# Designing a nanobody against a 4-vinyl reductase 4VR domain-containing protein

The target is a 4-vinyl reductase 4VR domain-containing protein from a Chloroflexota bacterium.

Target sequence: MADIKKIVIERDLNPYHSFFASFFAGLGELGMLNQGSINIVAKRAADYLYSYLDAKEILPDMNAVPGDTKLEIIKNLIMYVNKILTMVGEYDLQEAGDNKVVLLIEGNTCRICPKGVGGAAVKGTLCPIPSLLEALINMIAQKDMLELITPGIEKEGSTCKAYFKVLN

Starting nanobody, numbered sequentially rather than by an antibody scheme: QVQLVESGGGLVQAGDSLRLSCAASGRTFRIFVMGWFRQAPGKERERVASIFPRVGITDYADSVKGRFTISRDNAKRTLYLQMNTLKPEDTAVYYCAAKIRGEPWYWGQGTQVTVSS

Backbone model:
């Protein structure tokens, strides 16, 4: 209750961040949404967002995304998408060996988290971001470029981690 | 659909700064990415710096990081490359380039930059 005002101001939430986080928090508390099902819902949302980017004529051309390495290209694409969707404040993409990458999110900067922003009192994780990015990036690339390895997000302190295999 | 005209090249000494400009006209609002490329005699054309105009995200080749800055003035439809701490190795013809999804790259005519030691 007292912390909602602080979260809204400190994370610079807009009405849609607040709606998304609180709405999915409610579904999670009703037992209607868990990490498995939010992954599926996130993939459906990615399909719509792809069409949104296309309709706004801001859909990336995968062949023109700058970068000297595949990691750099994927990182720039994630940065582009997040600049539009504004889902997280602080994040990074790093190599994790064996054609894997890890998305590192500072959890205190996430704007759409059903637990951290929406206040969901549920066990485990409830994060749509890794599946959303997997699906959206693969649609932009017009191939399976990323494969989410973790069931969703893994927490280490305040850091949220998602592991992807980078496919050829 | 897009026309690009570079300017600002010239002869400078090592350590000097130079600012390149690229005037863009035509269907510029559809540009997904713009950049500066350079080609030294006998070498392949290489990317120097890129910008996503709609979101302002930039990317640089390792050889120019910390020395060069790409920027854009949307009101003037002009792309800039601020080149600081120039080295003889930066000697090349510099090209402005723009990409619209589904179309080939658009290129300017190039502007010569020569850095003497």
């Amino acid at each position: 209750m007292a912390d909602i005002k602080k979260i809204v101001i400190e994370r610079d939430l807009n009405p849609y961040h607040s709606f998304f986080a609180s709405f999915f928090a409610g579904l999670g508390e009703l037992g209607m949404l868990n990490q498995g099902s939010i992954n599926i819902v996130a993939k459906r949302a990615a399909d719509y967002l792809y069409s949104y980017l296309d309709a706004k004529e801001i859909l990336p051309d995968m062949n023109a995304v700058p970068g000297d390495t595949k990691l750099e290209i994927i990182k720039n694409l994630i940065m582009y998408v997040n600049k539009i969707l504004t889902m997280v404040g602080e994040y990074d993409l790093q190599e994790a060996g064996d054609n894997k990458v890890v998305l590192l999110i500072e959890g205190n900067t996430c704007r759409i988290c059903p637990k951290g922003v929406g206040g969901a009192a549920v066990k485990g994780t409830l994060c749509p971001i890794p599946s959303l990015l997997e699906a959206l990036i693969n649609m932009i690339a017009q191939k399976d470029m990323l494969e989410l390895i973790t069931p969703g997000i893994e927490k280490e302190g305040s850091t949220c981690k998602a592991y992807f295999k980078v496919l050829n | 659909q897009v026309q690009l005209v570079e300017s600002g090249g010239g002869l400078v000494q090592a350590g000097d700064s130079l600012r390149l400009s690229c005037a863009a006209s035509g269907r510029t609002f559809r540009i997904f990415v713009m950049g500066w490329f350079r080609q030294a005699p006998g070498k392949e054309r290489e990317r120097v710096a890129s910008i996503f105009p709609r979101v302002g995200i930039t990317d640089y080749a390792d050889s120019v990081k910390g020395r060069f800055t790409i920027s854009r003035d949307n009101a003037k439809r002009t792309l800039y490359l601020q080149m600081n701490t120039l080295k003889p190795e930066d000697t090349a013809v510099y090209y402005c380039a723009a990409k619209i999804r589904g179309e080939p790259w658009y290129w300017g005519q190039g502007t010569q930059v020569t850095v003497s030691s």

All structures and binding outcomes here come from a structure prediction model, not from measurement.

## 1. R to W at position 101

The starting nanobody is the first reference. What happens when its CDR3 residue R101 becomes tryptophan?

Prediction: Computed binding goes down sharply. In the reference, R101 rests against the target's L59 and D61, whereas the mutant cannot be placed on the target with confidence. A bulky, uncharged ring may be a poor partner for this acidic loop.

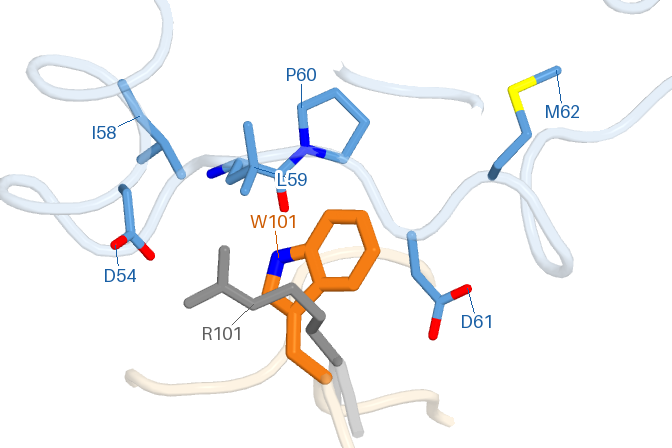
R to W at position 101, overlaid on the reference pose, with the old side chain in gray, the new one in orange and target residues including L59, P60 and D61 in blue. These views use one predicted model apiece and draw its polar contacts as dashes; the description keeps to bonds found in a majority of the models.

## 2. G to V at position 102

How does the binder respond to valine in place of the next CDR3 residue, G102?

Prediction: This mutant is predicted to bind far more weakly. G102 only grazes the target's D61, and with valine no reliable complex emerges. So slight a contact explains little, but glycine allows backbone shapes that valine resists, and the loop may need one.

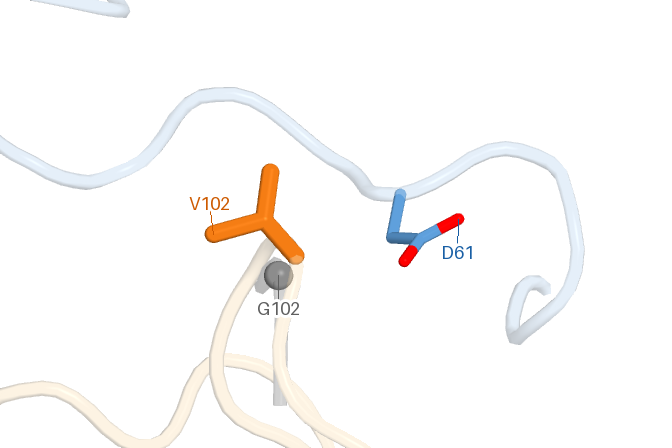
G to V at position 102, beside target residue D61.

## 3. R to M at position 101

Methionine is long and flexible like arginine, but uncharged. What does it do in place of the binder's R101?

Prediction: The mutation is predicted to impair binding severely. Arginine's contacts with the target's L59 and D61 give way to an uncertain pose. Since a slender side chain fares badly too, lost polarity seems a likelier cause than bulk alone.

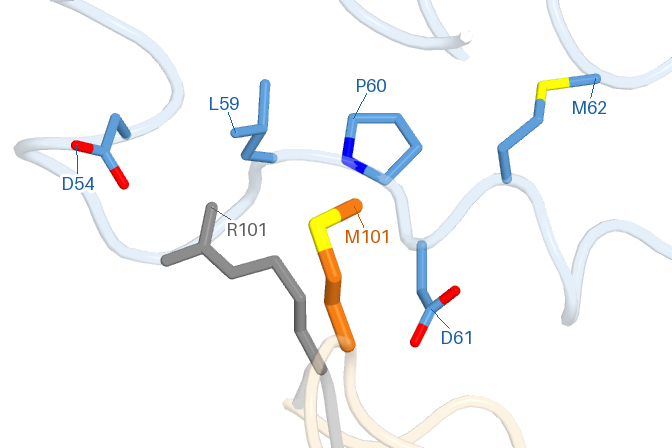
R to M at position 101, overlaid on the reference pose near target residues L59, P60 and D61.

## 4. F to R at position 32 and R to K at position 54

What if the binder takes arginine for F32 in CDR1 and lysine for R54 in CDR2?

Prediction: Predicted affinity decreases greatly. In the reference, F32 nestles among the target's P60, D61, A64, V65 and Y80, while R54 leans on the target's I58. The mutant has no dependable placement. Putting a charge into the largely nonpolar site around F32 is a plausible cause, though neither mutation is tested alone.

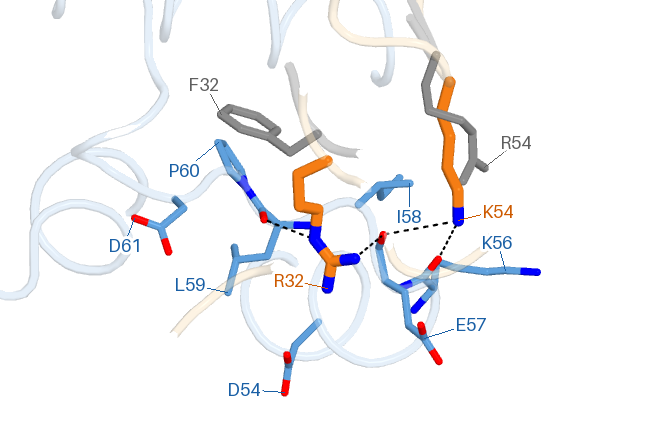
F to R at position 32 and R to K at position 54, with target residues including I58, P60 and D61.

## 5. D to N at position 59

Asparagine has nearly the shape of aspartate, without the charge. How does it fare in place of D59 in the binder's CDR2?

Prediction: The mutant is predicted to bind much worse. D59 sits against the target's P66 and N76 and hydrogen-bonds to the latter; with asparagine, the pose is unresolved. Asparagine can also form hydrogen bonds, so the contacts do not fully explain the loss, but this site may need the carboxylate itself.

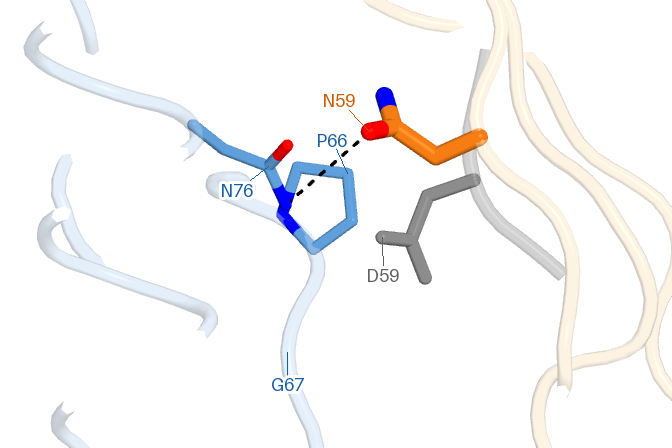
D to N at position 59, with target residues P66, G67 and N76.

## 6. I to T at position 100

What follows when I100 in the binder's CDR3 becomes the smaller, more polar threonine?

Prediction: Computed binding drops steeply. I100 scarcely reaches the target's D61, yet the mutant yields no trustworthy complex. Direct contact does not account for this; isoleucine perhaps supports the loop that presents the binder's K99 and R101.

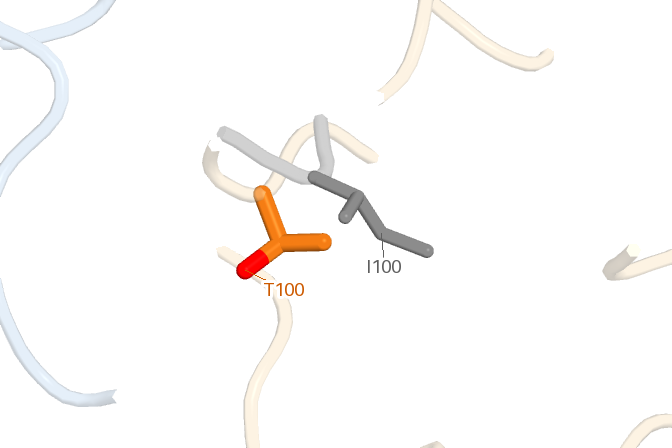
I to T at position 100, overlaid on the reference pose, with no target residue near enough to draw.

## 7. E to K at position 103 and W to Y at position 105

Suppose the binder's CDR3 reverses a charge, with lysine for E103, and takes a smaller ring, with tyrosine for W105. What is the effect?

Prediction: Together the mutations are predicted to impair binding greatly. In the reference, E103 has no lasting contact with the target, and W105 lies against the target's A64. The mutant's position is uncertain. Either poorer packing or an altered loop could be responsible, and the pair cannot tell them apart.

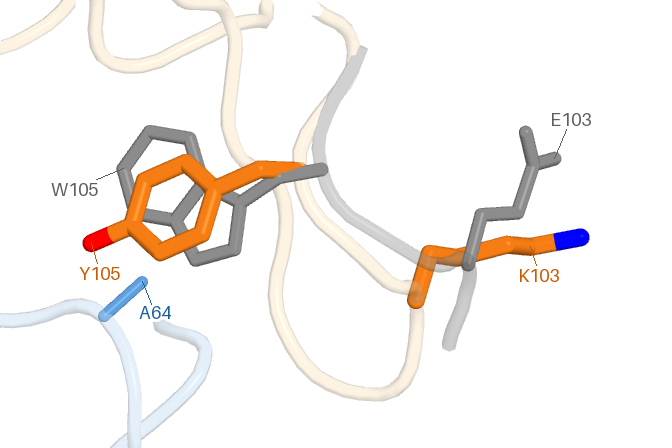
E to K at position 103 and W to Y at position 105, overlaid on the reference pose with target residue A64.

## 8. F to H at position 29 and F to L at position 32

What comes of replacing two phenylalanines in the binder's CDR1, F29 with histidine and F32 with leucine?

Prediction: There is a large decrease in predicted affinity. F29 makes no consistent target contact, while F32 fits between the target's Y80 and its loop from P60 to V65. No convincing pose is found for the mutant. Leucine is nonpolar but may not fill the space as a flat ring does, although the histidine could also contribute.

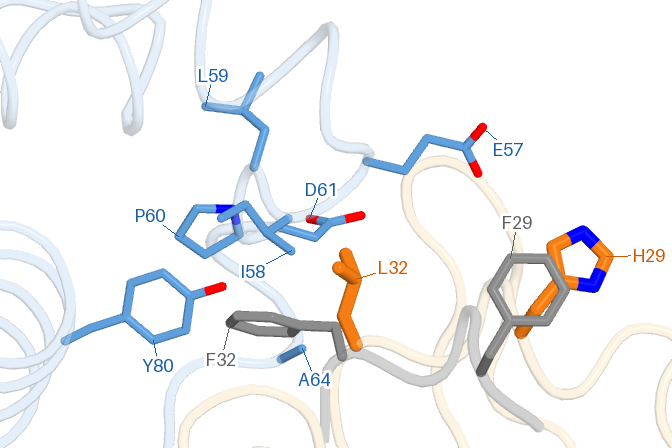
F to H at position 29 and F to L at position 32, with target residues including P60, D61, A64 and Y80.

## 9. R to I at position 101

How does a compact, branched isoleucine serve in place of the binder's R101?

Prediction: This mutant is predicted to bind much more weakly, so the starting nanobody remains the reference. Where arginine meets the target's L59 and D61, no contacts can be assigned to isoleucine with confidence. Tryptophan, methionine and isoleucine differ in shape, which suggests that their shared hydrophobic character suits this spot poorly.

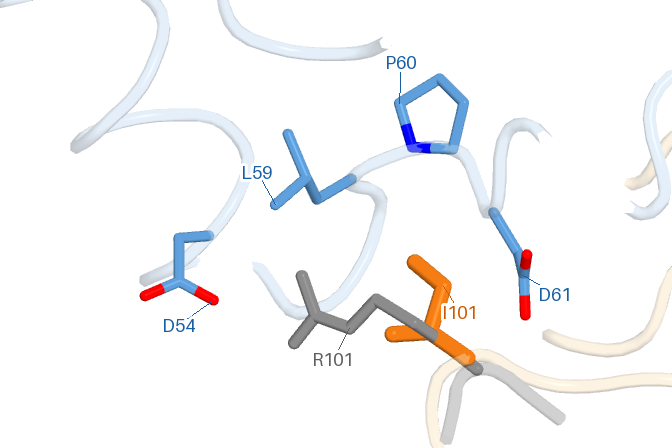
R to I at position 101, overlaid on the reference pose near target residues L59, P60 and D61.

## 10. F to M at position 52 and R to N at position 101

What happens with methionine for F52 in the binder's CDR2, together with asparagine for R101?

Prediction: The pair is predicted to improve binding, and this mutant becomes the reference. M52 touches the same target residues as F52 does: P66, N76 and Y80. N101 keeps the contact with the target's D61 and forms hydrogen bonds to the backbone of L59 and P60. A short, polar amide may match that backbone better than arginine or the hydrophobic replacements, but the gain cannot be assigned to either mutation alone.

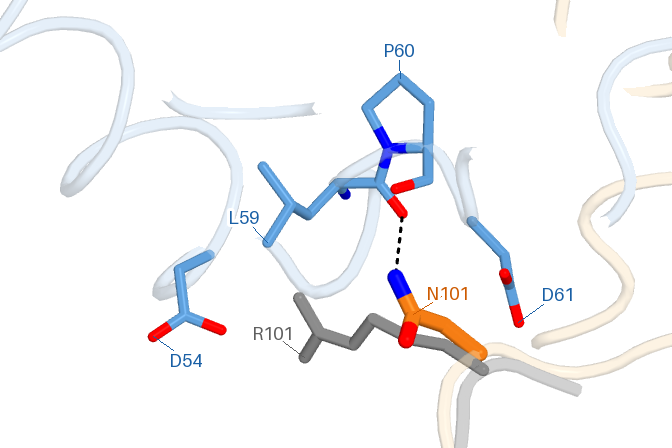
R to N at position 101, with target residues D54, L59, P60 and D61.

## 11. F to Y at position 29 and V to T at position 55

Tyrosine for F29 in CDR1 and threonine for V55 in CDR2 each give the binder a hydroxyl group. How does this mutant compare with the reference?

Prediction: It is predicted to bind worse and is set aside. F29 brushes the target's E57, and Y29 only skims K56, E57 and I58. V55 meets the target's Y80 and K83, whereas T55 keeps just Y80.

Elsewhere, the binder's R30 gains packing against target E57, and its R54 against target Y80 and I84, while its D59 no longer sits near the like charge of target E72. However, the salt bridge from binder R47 to target D68 disappears, as does the contact of binder S50 with target P66. The losses may outweigh the gains, with either mutation responsible.

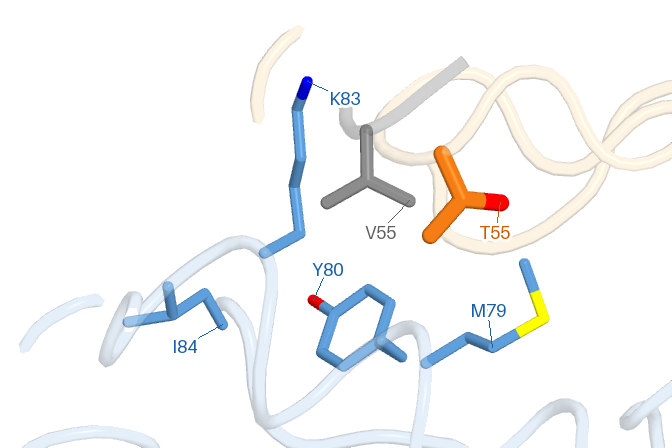
V to T at position 55, with target residues M79, Y80, K83 and I84.

## 12. F to D at position 29

What if the binder's F29 instead becomes a small, negatively charged aspartate?

Prediction: Computed binding goes up, and D29 joins M52 and N101 in the new reference. F29 has only a glancing contact with the target's E57, and D29 has no persistent contact at all, so the contacts do not explain the gain. Aspartate may be more at ease in water at the edge of the interface, or may subtly reshape CDR1.

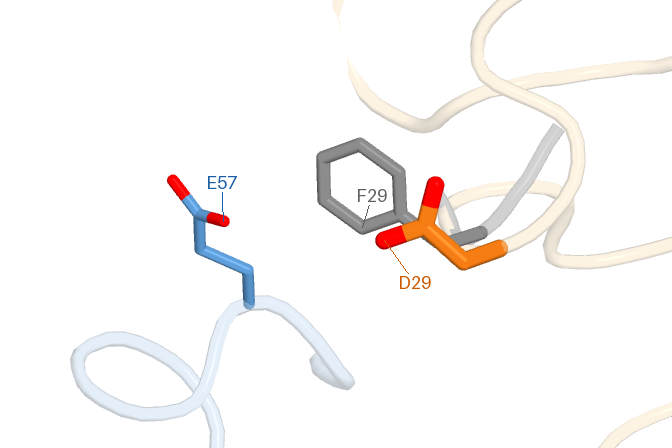
F to D at position 29, with target residue E57.

## 13. R to K at position 30

Does it matter whether arginine or lysine supplies the positive charge at position 30 in the binder's CDR1?

Prediction: Predicted affinity is essentially unchanged, and the reference keeps R30. Both side chains form a salt bridge with the target's E57, which suggests that either way of presenting the charge is adequate.

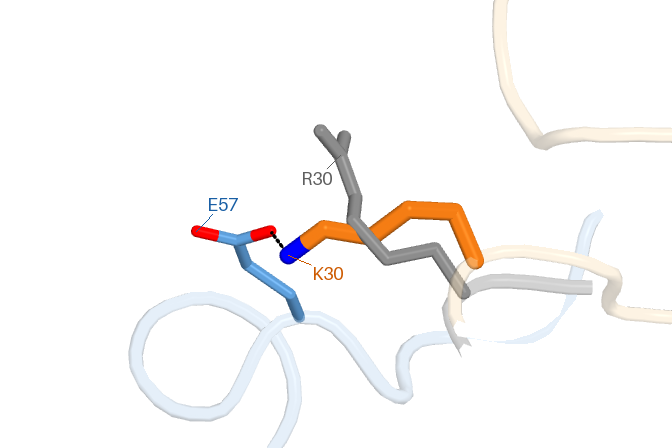
R to K at position 30, with target residue E57.

## 14. F to A at position 32 and D to F at position 59

Alanine for F32 removes a ring from the binder's CDR1, and phenylalanine for D59 adds one to CDR2. What is the net result?

Prediction: The mutant is predicted to bind far worse and is not kept. In the reference, F32 fills its site beside the target's P60 and Y80. D59 touches the target's P66 and hydrogen-bonds to N76, despite the nearby negative charge of E72. The mutant finds no well-defined pose. Alanine probably leaves a gap, and phenylalanine's side chain cannot make that hydrogen bond; either could account for the loss.

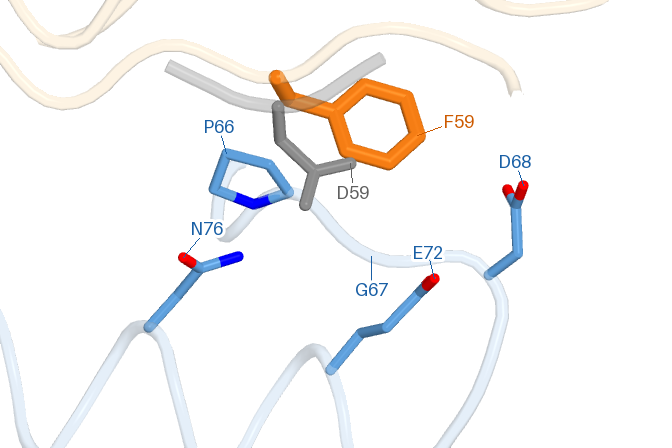
D to F at position 59, with target residues including P66, E72 and N76.

## 15. I to D at position 57

What does aspartate do in place of I57 in the binder's CDR2?

Prediction: Computed binding falls a long way, and the reference stands. I57 lies along the target's helix at M79, Y80 and K83, while the mutant cannot be positioned reliably. Aspartate might seem a partner for that lysine, but the patch appears to need nonpolar packing, and shielding a charge from water is costly.

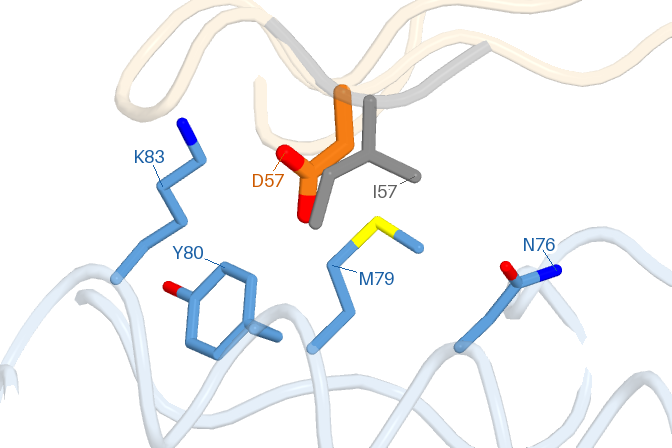
I to D at position 57, with target residues N76, M79, Y80 and K83.

## What this target wants from a binder

The best design overall is mutant 12: QVQLVESGGGLVQAGDSLRLSCAASGRTDRIFVMGWFRQAPGKERERVASIMPRVGITDYADSVKGRFTISRDNAKRTLYLQMNTLKPEDTAVYYCAAKINGEPWYWGQGTQVTVSS

It carries F to D at position 29, F to M at position 52 and R to N at position 101. It is predicted to bind far more tightly than the starting nanobody, with moderate confidence in the modelled interface.

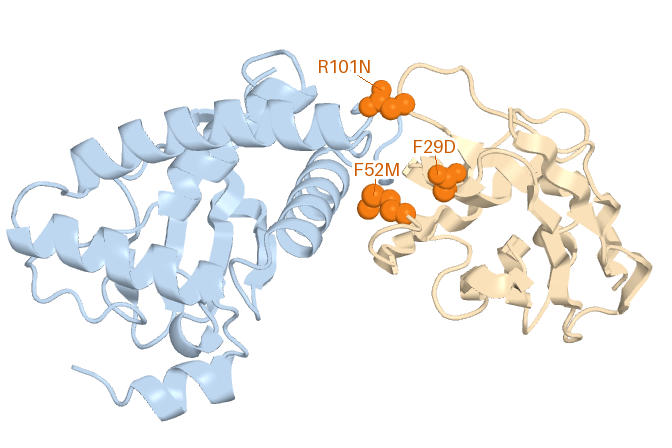
The whole final complex, with the target in pale blue, the binder in pale orange and its changed side chains D29, M52 and N101 as orange spheres.

The predictions favor a nonpolar center. The binder's aromatic F32 sits between the target's loop and Y80, its M52 covers target P66 and Y80, and its V55 and I57 rest on the helix around Y80 and K83.

Around that center, they favor well-placed polar groups: asparagine at binder position 101 for the backbone of target L59 and P60, and aspartate at position 59 for target N76. The binder's R30, R47 and K99 pair with the target's E57, D68 and D61, respectively, and lysine serves about equally at position 30. At position 29, aspartate is preferred to phenylalanine despite lacking a steady contact.

The predictions argue against hydrophobic residues at binder position 101, a negative charge at 57 and removal of the carboxylate at 59. They also disfavor replacing F32, although that evidence comes only from paired mutations. Finally, they favor keeping the binder's I100 and G102, where substitutions are costly even though these residues hardly meet the target.